# A nanobody against ribonuclease P protein component 4

The target is ribonuclease P protein component 4 from Candidatus Methanoliparales, possibly just one domain of it. The site spans charged helices, strands with hydrophobic side chains, and adjoining loops.

Target sequence: MRREKILRRDMAKERIGILFKMAEKTFDESPKMSDHYIGIARKISMRYNVRFDKEQRRRICHRCYSFLVPGANCRVRIGGKHVTVSCLNCGGCMRYQYNTRRI

Starting nanobody: QVQLQESGGGLVQAGDSLRLSCAASGRTSSIKRMGWFRQAPGKEREFVAASGRVNLYTDSVKGRFTISRNNAKNTVYLQMNSLKPEDTAVYYCVADTKGKKGLLAFEDDVDYWGQGTQVTVSS

Computed backbone of the complex, before any changes:
Amino acid sequence: MRREKILRRDMAKERIGILFKMAEKTFDESPKMSDHYIGIARKISMRYNVRFDKEQRRRICHRCYSFLVPGANCRVRIGGKHVTVSCLNCGGCMRYQYNTRRI
Amino acid sequence: QVQLQESGGGLVQAGDSLRLSCAASGRTSSIKRMGWFRQAPGKEREFVAASGRVNLYTDSVKGRFTISRNNAKNTVYLQMNSLKPEDTAVYYCVADTKGKKGLLAFEDDVDYWGQGTQVTVSS
Repeated sequence: MRREKILRRDMAKERIGILFKMAEKTFDESPKMSDHYIGIARKISMRYNVRFDKEQRRRICHRCYSFLVPGANCRVRIGGKHVTVSCLNCGGCMRYQYNTRRI
Repeated sequence: QVQLQESGGGLVQAGDSLRLSCAASGRTSSIKRMGWFRQAPGKEREFVAASGRVNLYTDSVKGRFTISRNNAKNTVYLQMNSLKPEDTAVYYCVADTKGKKGLLAFEDDVDYWGQGTQVTVSS
């Protein structure tokens, strides 16, 4: 039971990682397909209770869940102690602090 | 394995320009993006610039610094104009690999660090 659950979660993490790589690869040809891959990754995350890592969370809009590519569908501003990512699809704004110190 | 070697640092006066270079060697086909961080004395390392689909800059250097990259030579450049004393720091070349998903704006996005080159701007 517990061992099987751990294996399912590890497989889910790997599948999510693959989907993010596919979203990156396909974005220039089809941003909609990139968003579709992110949609699948979100379903896996919810089904197996596996959270996205920091890098993954920074690459999706937290409001509309578009896959974000700086210079295409989001703007990145870096100032002070913050990185601000503005989604151009929905106007969502994500702010990330430098040196969160794992706290 | 990737090695990053910076060059072009030095001592200059406020208002001067410097051009930093960083050459990558080793398994350079694995490199996705290149960029620059810096660390002033007594401060934490901070992002300066990254080369990509669009070039990213920290606000304090926008309009003064320009990043460029020669992909064929695996070399990134940082043209630093209108230098200020607050630009004094060790400048580190950085790179990430094709498996990386981040923006190269955070230290945890960095796969490879150079040794650093000192830039000192006197008033």

Numbering is sequential along each chain, not by an antibody scheme. All structures and changes in binding are computed, not measured. Edits always concern the binder, and each mutant is compared with the working design, the best so far.

## p.Thr58Ile + p.Leu104Gly

In CDR2, Thr58 grazes target Ile78 and Gly79; in CDR3, Leu104 has no steady contact. As long as this pair is included, the binder is predicted to fall far below the starting design. No reliable pose emerges, which such sparse contacts do not explain.

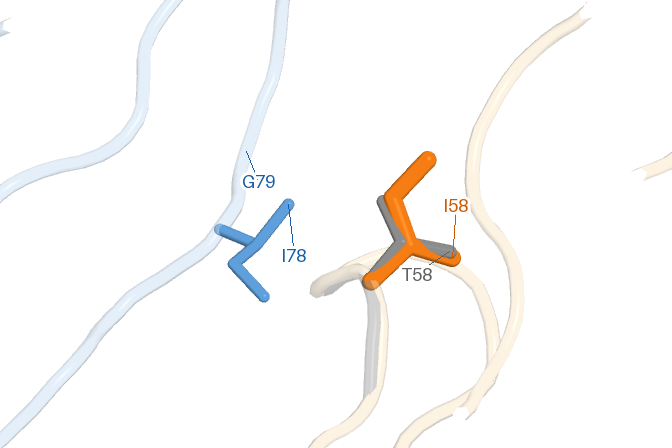
The p.Thr58Ile edit, overlaid on the earlier pose near target Ile78 and Gly79, with the old side chain gray, the new orange and target residues blue. Dashes in these pictures mark polar contacts in a single prediction; a bond that most other predictions lack is treated as absent in the text.

## p.Thr58Ile + p.Ala105Val

The same Thr58 edit accompanies one at CDR3 Ala105, whose backbone hydrogen-bonds to target Tyr98. On this prediction, the pair would strengthen binding, so it enters the working design. Both new side chains rest on target Ile78, and Val105 also reaches Val83. Branched hydrocarbons plausibly cover this hydrophobic patch better, although binder Leu56 loses its contacts.

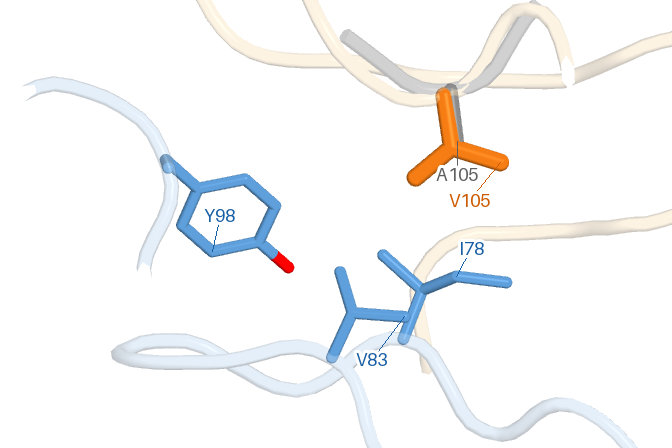
The p.Ala105Val edit with target Ile78, Val83 and Tyr98.

## p.Lys32Gly + p.Arg53Lys

CDR1 Lys32 pairs with target Glu24, near the like-charged Arg59. CDR2 Arg53 pairs with target Asp28 and lies against Val69 and Gly71. Versus the working design, this mutant is probably the weaker binder. Gly32 makes no lasting contact, while Lys53 keeps only the salt bridge, perhaps because it lacks arginine's flat packing surface.

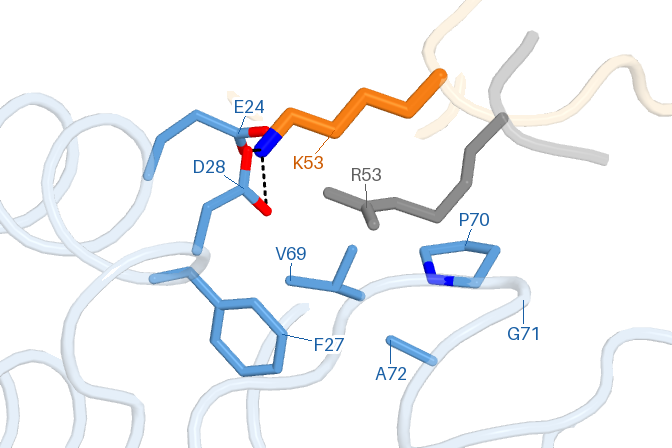
The p.Arg53Lys edit with target Asp28, Val69 and Gly71.

## p.Ile58Gln + p.Lys100Ala

Ile58 rests on target Ile78. CDR3 Lys100 now touches target Gly17 and Gln56 and pairs with Asp53. With these edits, the binder is expected to outbind the working design, and replaces it. Gln58 only skims the target, but Ala100 settles against target Phe20, Lys21 and Glu24. Binder Lys101 takes over the Asp53 bridge, while Lys32 loses its own. A reseated CDR3 may explain the gain.

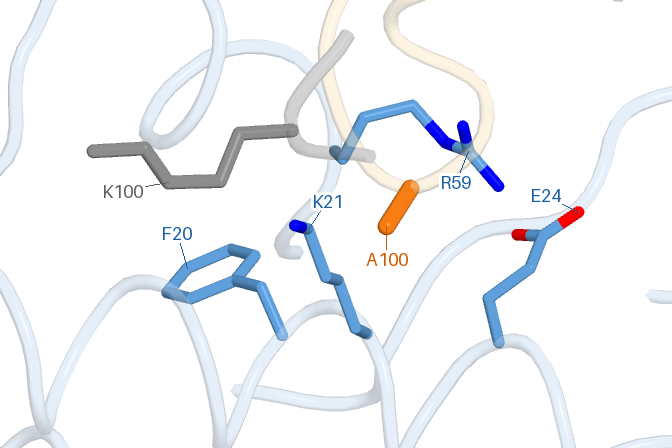
The p.Lys100Ala edit, old binder overlaid on the new pose, with target Phe20, Lys21 and Glu24.

## p.Arg53Glu + p.Asp59Tyr

Both CDR2 residues form salt bridges, Arg53 with target Asp28 and Asp59 with target Arg77. Asp59 also shares a backbone hydrogen bond with target Ile78. As modelled, the edits would make binding much weaker. Tyr59 preserves the backbone bond, but both bridges vanish and Glu53 faces Asp28, likely turning attraction into repulsion.

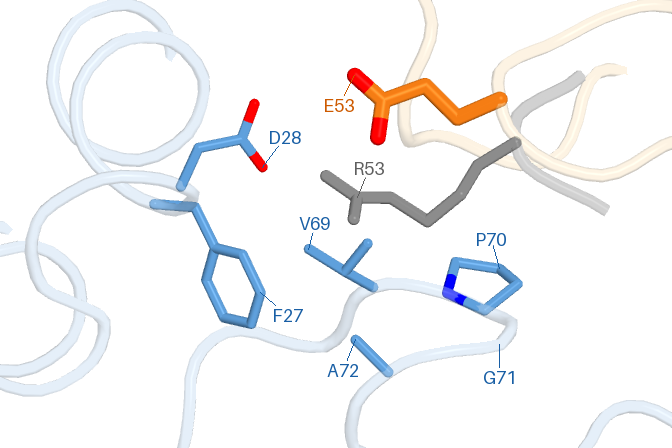
The p.Arg53Glu edit with target Asp28, Val69 and Gly71.

## p.Leu56Phe + p.Asp109Gly

CDR2 Leu56 touches target Val76; CDR3 Asp109 pairs with target Arg58, close to Glu55. This mutant is probably a far weaker binder than the working design. Its placement is uncertain, so crowding by the ring and loss of the charge are only possible causes.

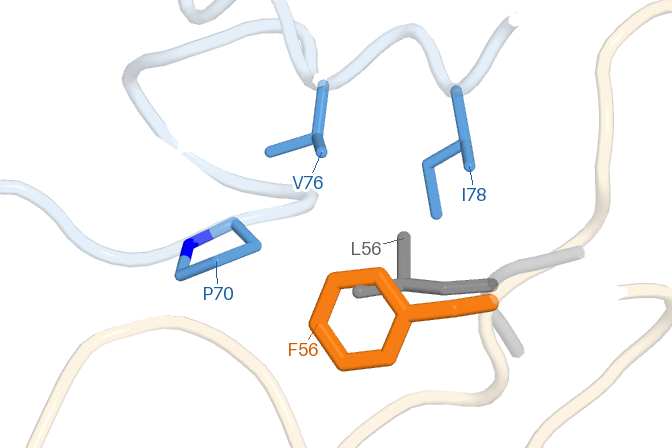
The p.Leu56Phe edit with target Pro70, Val76 and Ile78.

## p.Gly102Pro + p.Phe106Lys

In CDR3, the Gly102 backbone hydrogen-bonds to target Glu55 and Arg59, and Phe106 nestles among target Arg58, Val83, Tyr96 and Tyr98. With both edits, the binder is predicted to underperform badly. Pro102, which has no amide hydrogen, loses both bonds. Lys106 gives up Val83 and Tyr96 and brings positive charge beside Arg58. Either could be costly.

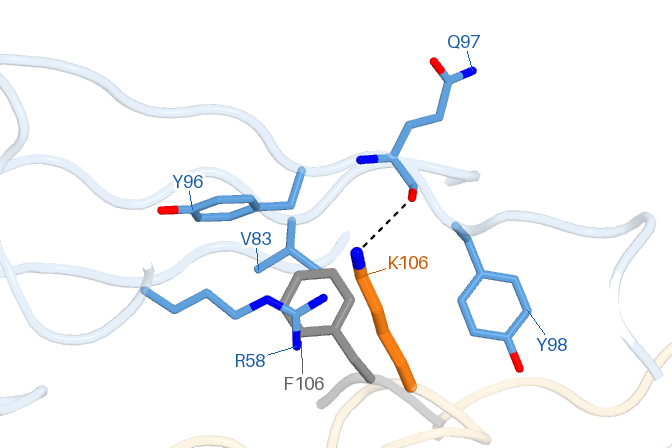
The p.Phe106Lys edit with target Arg58, Val83, Tyr96 and Tyr98.

## p.Leu103Phe + p.Val105Asp

CDR3 Leu103 leans on target Arg59 and Pro70, and Val105 on target Ile78 and Val83. On this prediction, the pair would weaken binding greatly. No dependable pose is found. A carboxylate probably suits the hydrophobic patch poorly, though the larger ring may contribute.

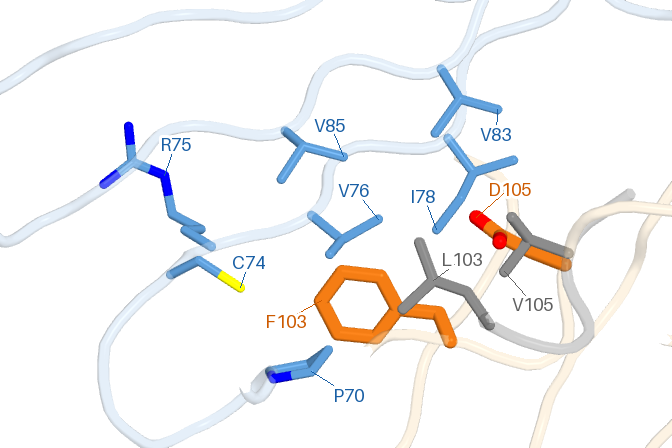
The p.Leu103Phe + p.Val105Asp edits, overlaid on the earlier pose near target Pro70, Ile78 and Val83.

## p.Arg53His + p.Asp109Asn

Arg53 and Asp109 form salt bridges with target Asp28 and Arg58, respectively. Versus the working design, this mutant probably binds far more weakly. His53 touches target Val69 and hydrogen-bonds to the Pro70 backbone, while Asn109 is almost out of contact. These largely neutral replacements apparently cannot make up for the lost charge pairs.

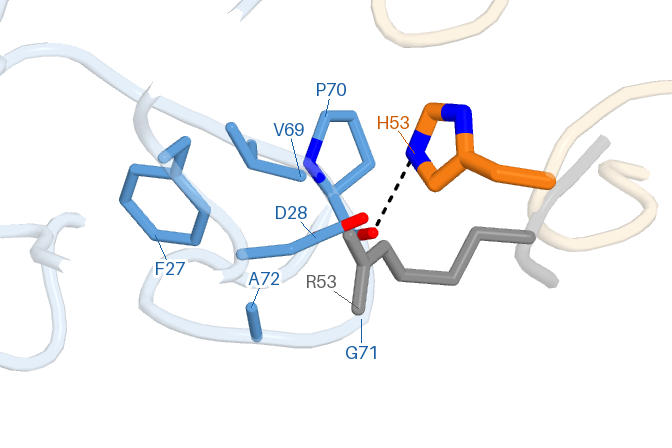
The p.Arg53His edit with target Asp28, Val69 and Pro70.

## p.Leu56Ile + p.Asp108Glu

Leu56 contacts target Val76, and CDR3 Asp108 pairs with target Lys54 and Arg58. As long as these edits are included, the binder is expected to trail the working design. Both replacements keep those contacts, but binder Ala100 leaves target Phe20 and Lys21. Even conservative changes of shape may shift the loop.

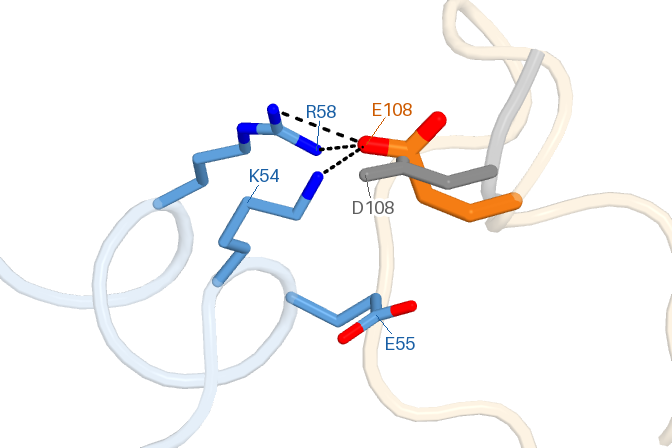
The p.Asp108Glu edit with target Lys54, Glu55 and Arg58.

## p.Lys101Arg + p.Leu103Val

CDR3 Lys101 pairs with target Asp53 and lies along Glu55 and Gln56; Leu103 touches target Arg59 and Pro70. The computed effect is weaker binding. Arg101 merely brushes target Arg59, Val103 retains only Pro70, and binder Gly102 loses its backbone bonds. The loop seems displaced despite keeping its charge.

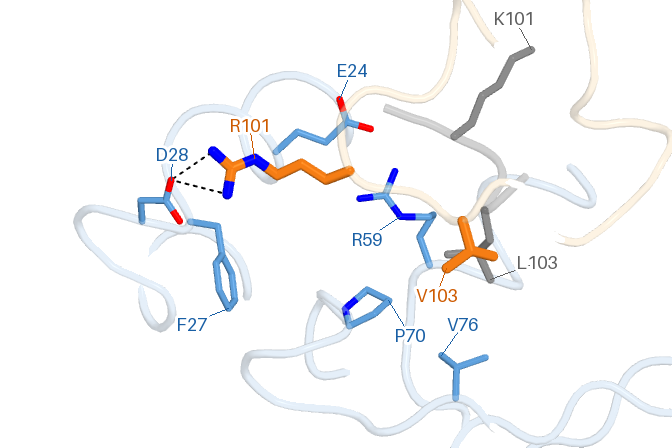
The p.Lys101Arg + p.Leu103Val edits, old binder overlaid on the new pose, with target Arg59 and Pro70.

## p.Ala100Glu + p.Leu104Gly

Ala100 sits against target Phe20, Lys21 and Glu24, while Leu104 still has no steady partner. This mutant is probably the stronger binder and becomes the working design. Glu100 keeps the same neighbours, Gly104 stays free, and binder Lys98 and Lys101 gain contacts with target Glu55. Glycine may let the loop adjust. It also appeared in the poorly rated first mutant, so any benefit would depend on context.

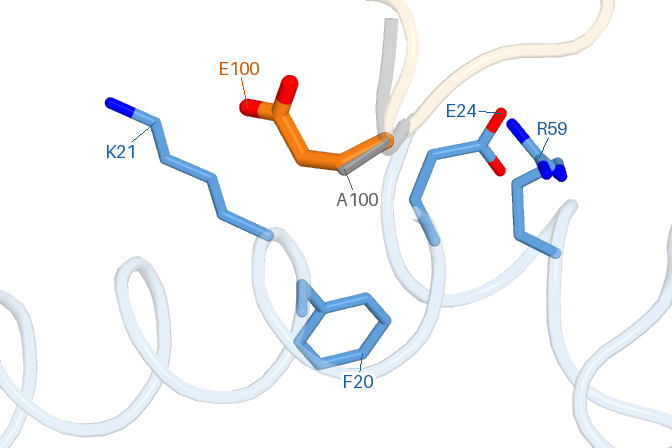
The p.Ala100Glu edit with target Phe20, Lys21 and Glu24.

## p.Glu100Tyr + p.Phe106Val

Glu100 lies on the target's Phe20 helix, and Phe106 occupies the pocket beside target Tyr96. With these edits, the binder is predicted to underperform the working design. Tyr100 retains the helix contacts, but Val106 reaches only target Arg58 and Tyr98, suggesting an underfilled pocket.

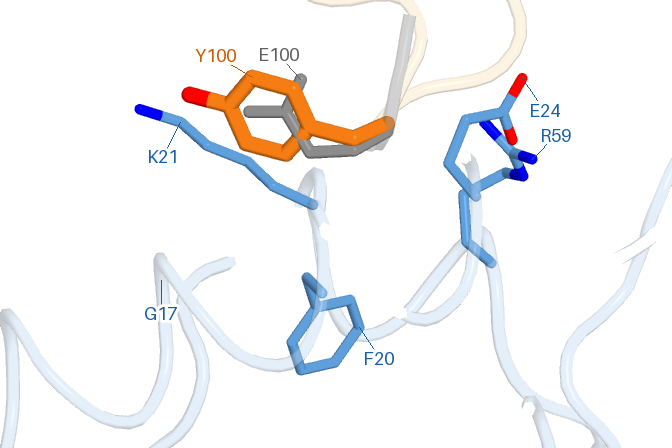
The p.Glu100Tyr edit with target Phe20, Lys21 and Glu24.

## p.Asp59Val + p.Glu100Lys

Asp59 runs along target Arg77, Ile78 and Gly79, pairing with Arg77; Glu100 touches target Phe20, Lys21 and Glu24. On this prediction, binding would become much weaker. Val59 keeps the packing and backbone bond without the salt bridge, and Lys100 swings over to target Glu55. Both the missing charge pair and the vacated helix may matter.

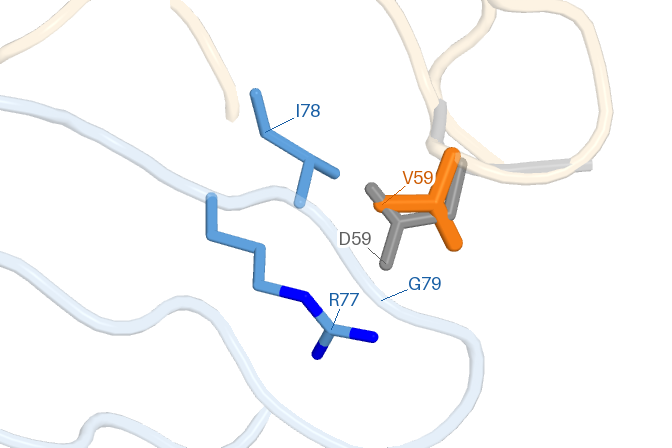
The p.Asp59Val edit with target Arg77, Ile78 and Gly79.

## p.Leu56Thr + p.Asp59Gly

Leu56 meets the target strand at Val76, and Asp59 at Arg77 through Gly79. Versus the working design, this is probably a much weaker binder. Thr56 hardly reaches the strand, and Gly59 keeps only the backbone bond to Ile78. That bond appears insufficient without side-chain support.

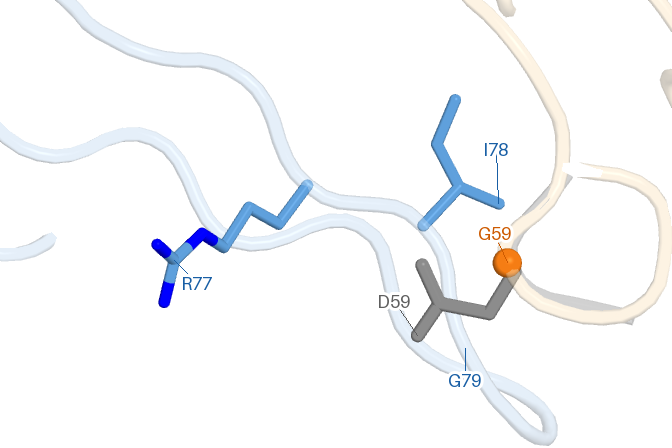
The p.Asp59Gly edit with target Arg77, Ile78 and Gly79.

## p.Arg33Trp + p.Asp108Lys

CDR1 Arg33 sits near the like-charged target Arg59. Asp108 pairs with target Lys54 and Arg58, close to Glu55. With both edits included, the binder is expected to fall behind. Trp33 finds no stable partner, Lys108 just rests on Glu55, and binder Lys98 and Lys101 lose their bridges to it. The lost pairings likely outweigh any relieved repulsion.

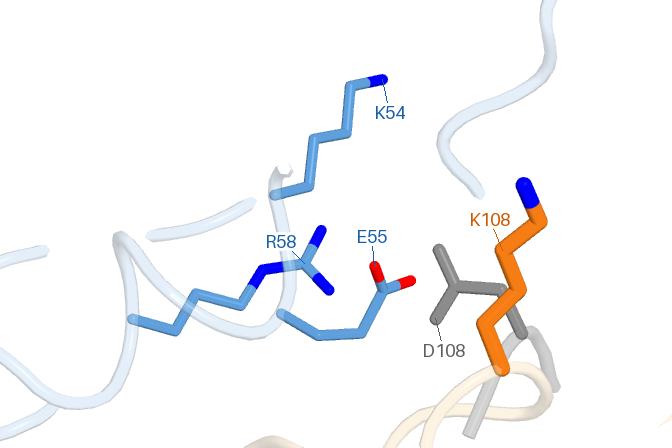
The p.Asp108Lys edit with target Lys54, Glu55 and Arg58.

## p.Arg53His + p.Gly102Ala

Arg53 engages target Asp28, Val69 and Gly71, while the Gly102 backbone bonds to target Glu55 and Arg59. As modelled, the pair would weaken binding. His53 only grazes target Val69 and Pro70, and Ala102 trades its hydrogen bonds for packing on Arg59. Even a methyl group may disturb this backbone, though the lost Asp28 bridge could also account for the drop.

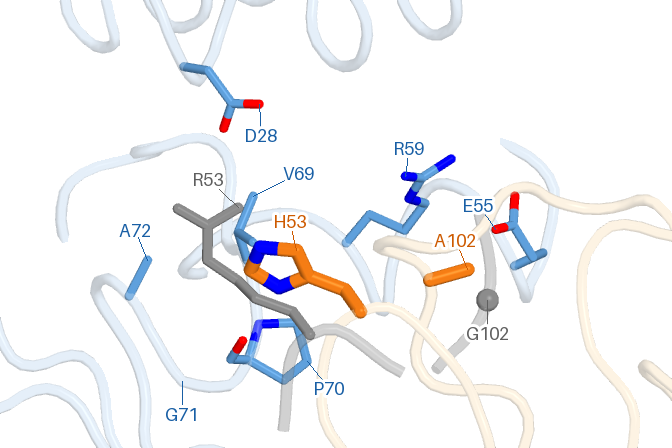
The p.Arg53His + p.Gly102Ala edits with target Asp28, Glu55, Arg59 and Pro70.

## The resulting design

The best design overall carries p.Thr58Gln + p.Lys100Glu + p.Leu104Gly + p.Ala105Val relative to the start. It is predicted to bind far better, with a confidently modelled interface.

Final sequence: QVQLQESGGGLVQAGDSLRLSCAASGRTSSIKRMGWFRQAPGKEREFVAASGRVNLYQDSVKGRFTISRNNAKNTVYLQMNSLKPEDTAVYYCVADTKGEKGLGVFEDDVDYWGQGTQVTVSS

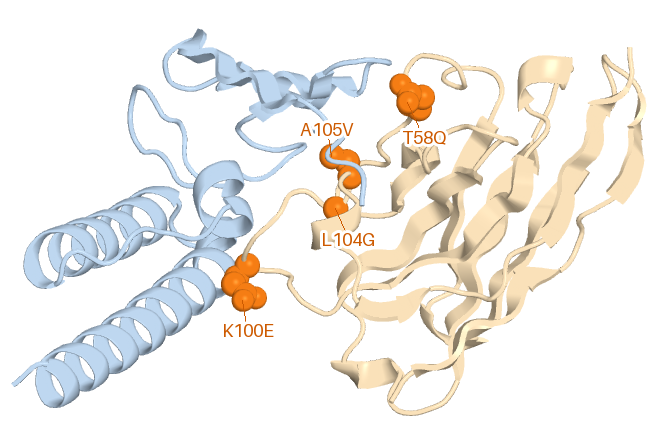
The whole complex, target pale blue and binder pale orange, with side chains that differ from the start as orange spheres.

## What the target wants

Edits came in pairs, so individual preferences are inferences. The predictions favor hydrophobic cover of the target strands: binder Val105 on Ile78 and Val83, Leu56 on Val76, and aromatic Phe106 among Arg58, Val83, Tyr96 and Tyr98.

Around that core they favor matched charges: binder Arg53 with target Asp28, Asp59 with Arg77, Asp108 with Lys54 and Arg58, and Lys101 with Asp53 and Glu55. Binder position 100 does best with alanine or glutamate against the Phe20 helix, and position 102 with glycine, its backbone bonded to target Glu55 and Arg59.

The predictions argue against charge at binder positions 105 and 106, lysine at 100, any side chain tried at 102, and removing or reversing the paired charges. Even conservative swaps, including lysine at 53, arginine at 101 and asparagine at 109, appear only in mutants predicted to bind more weakly.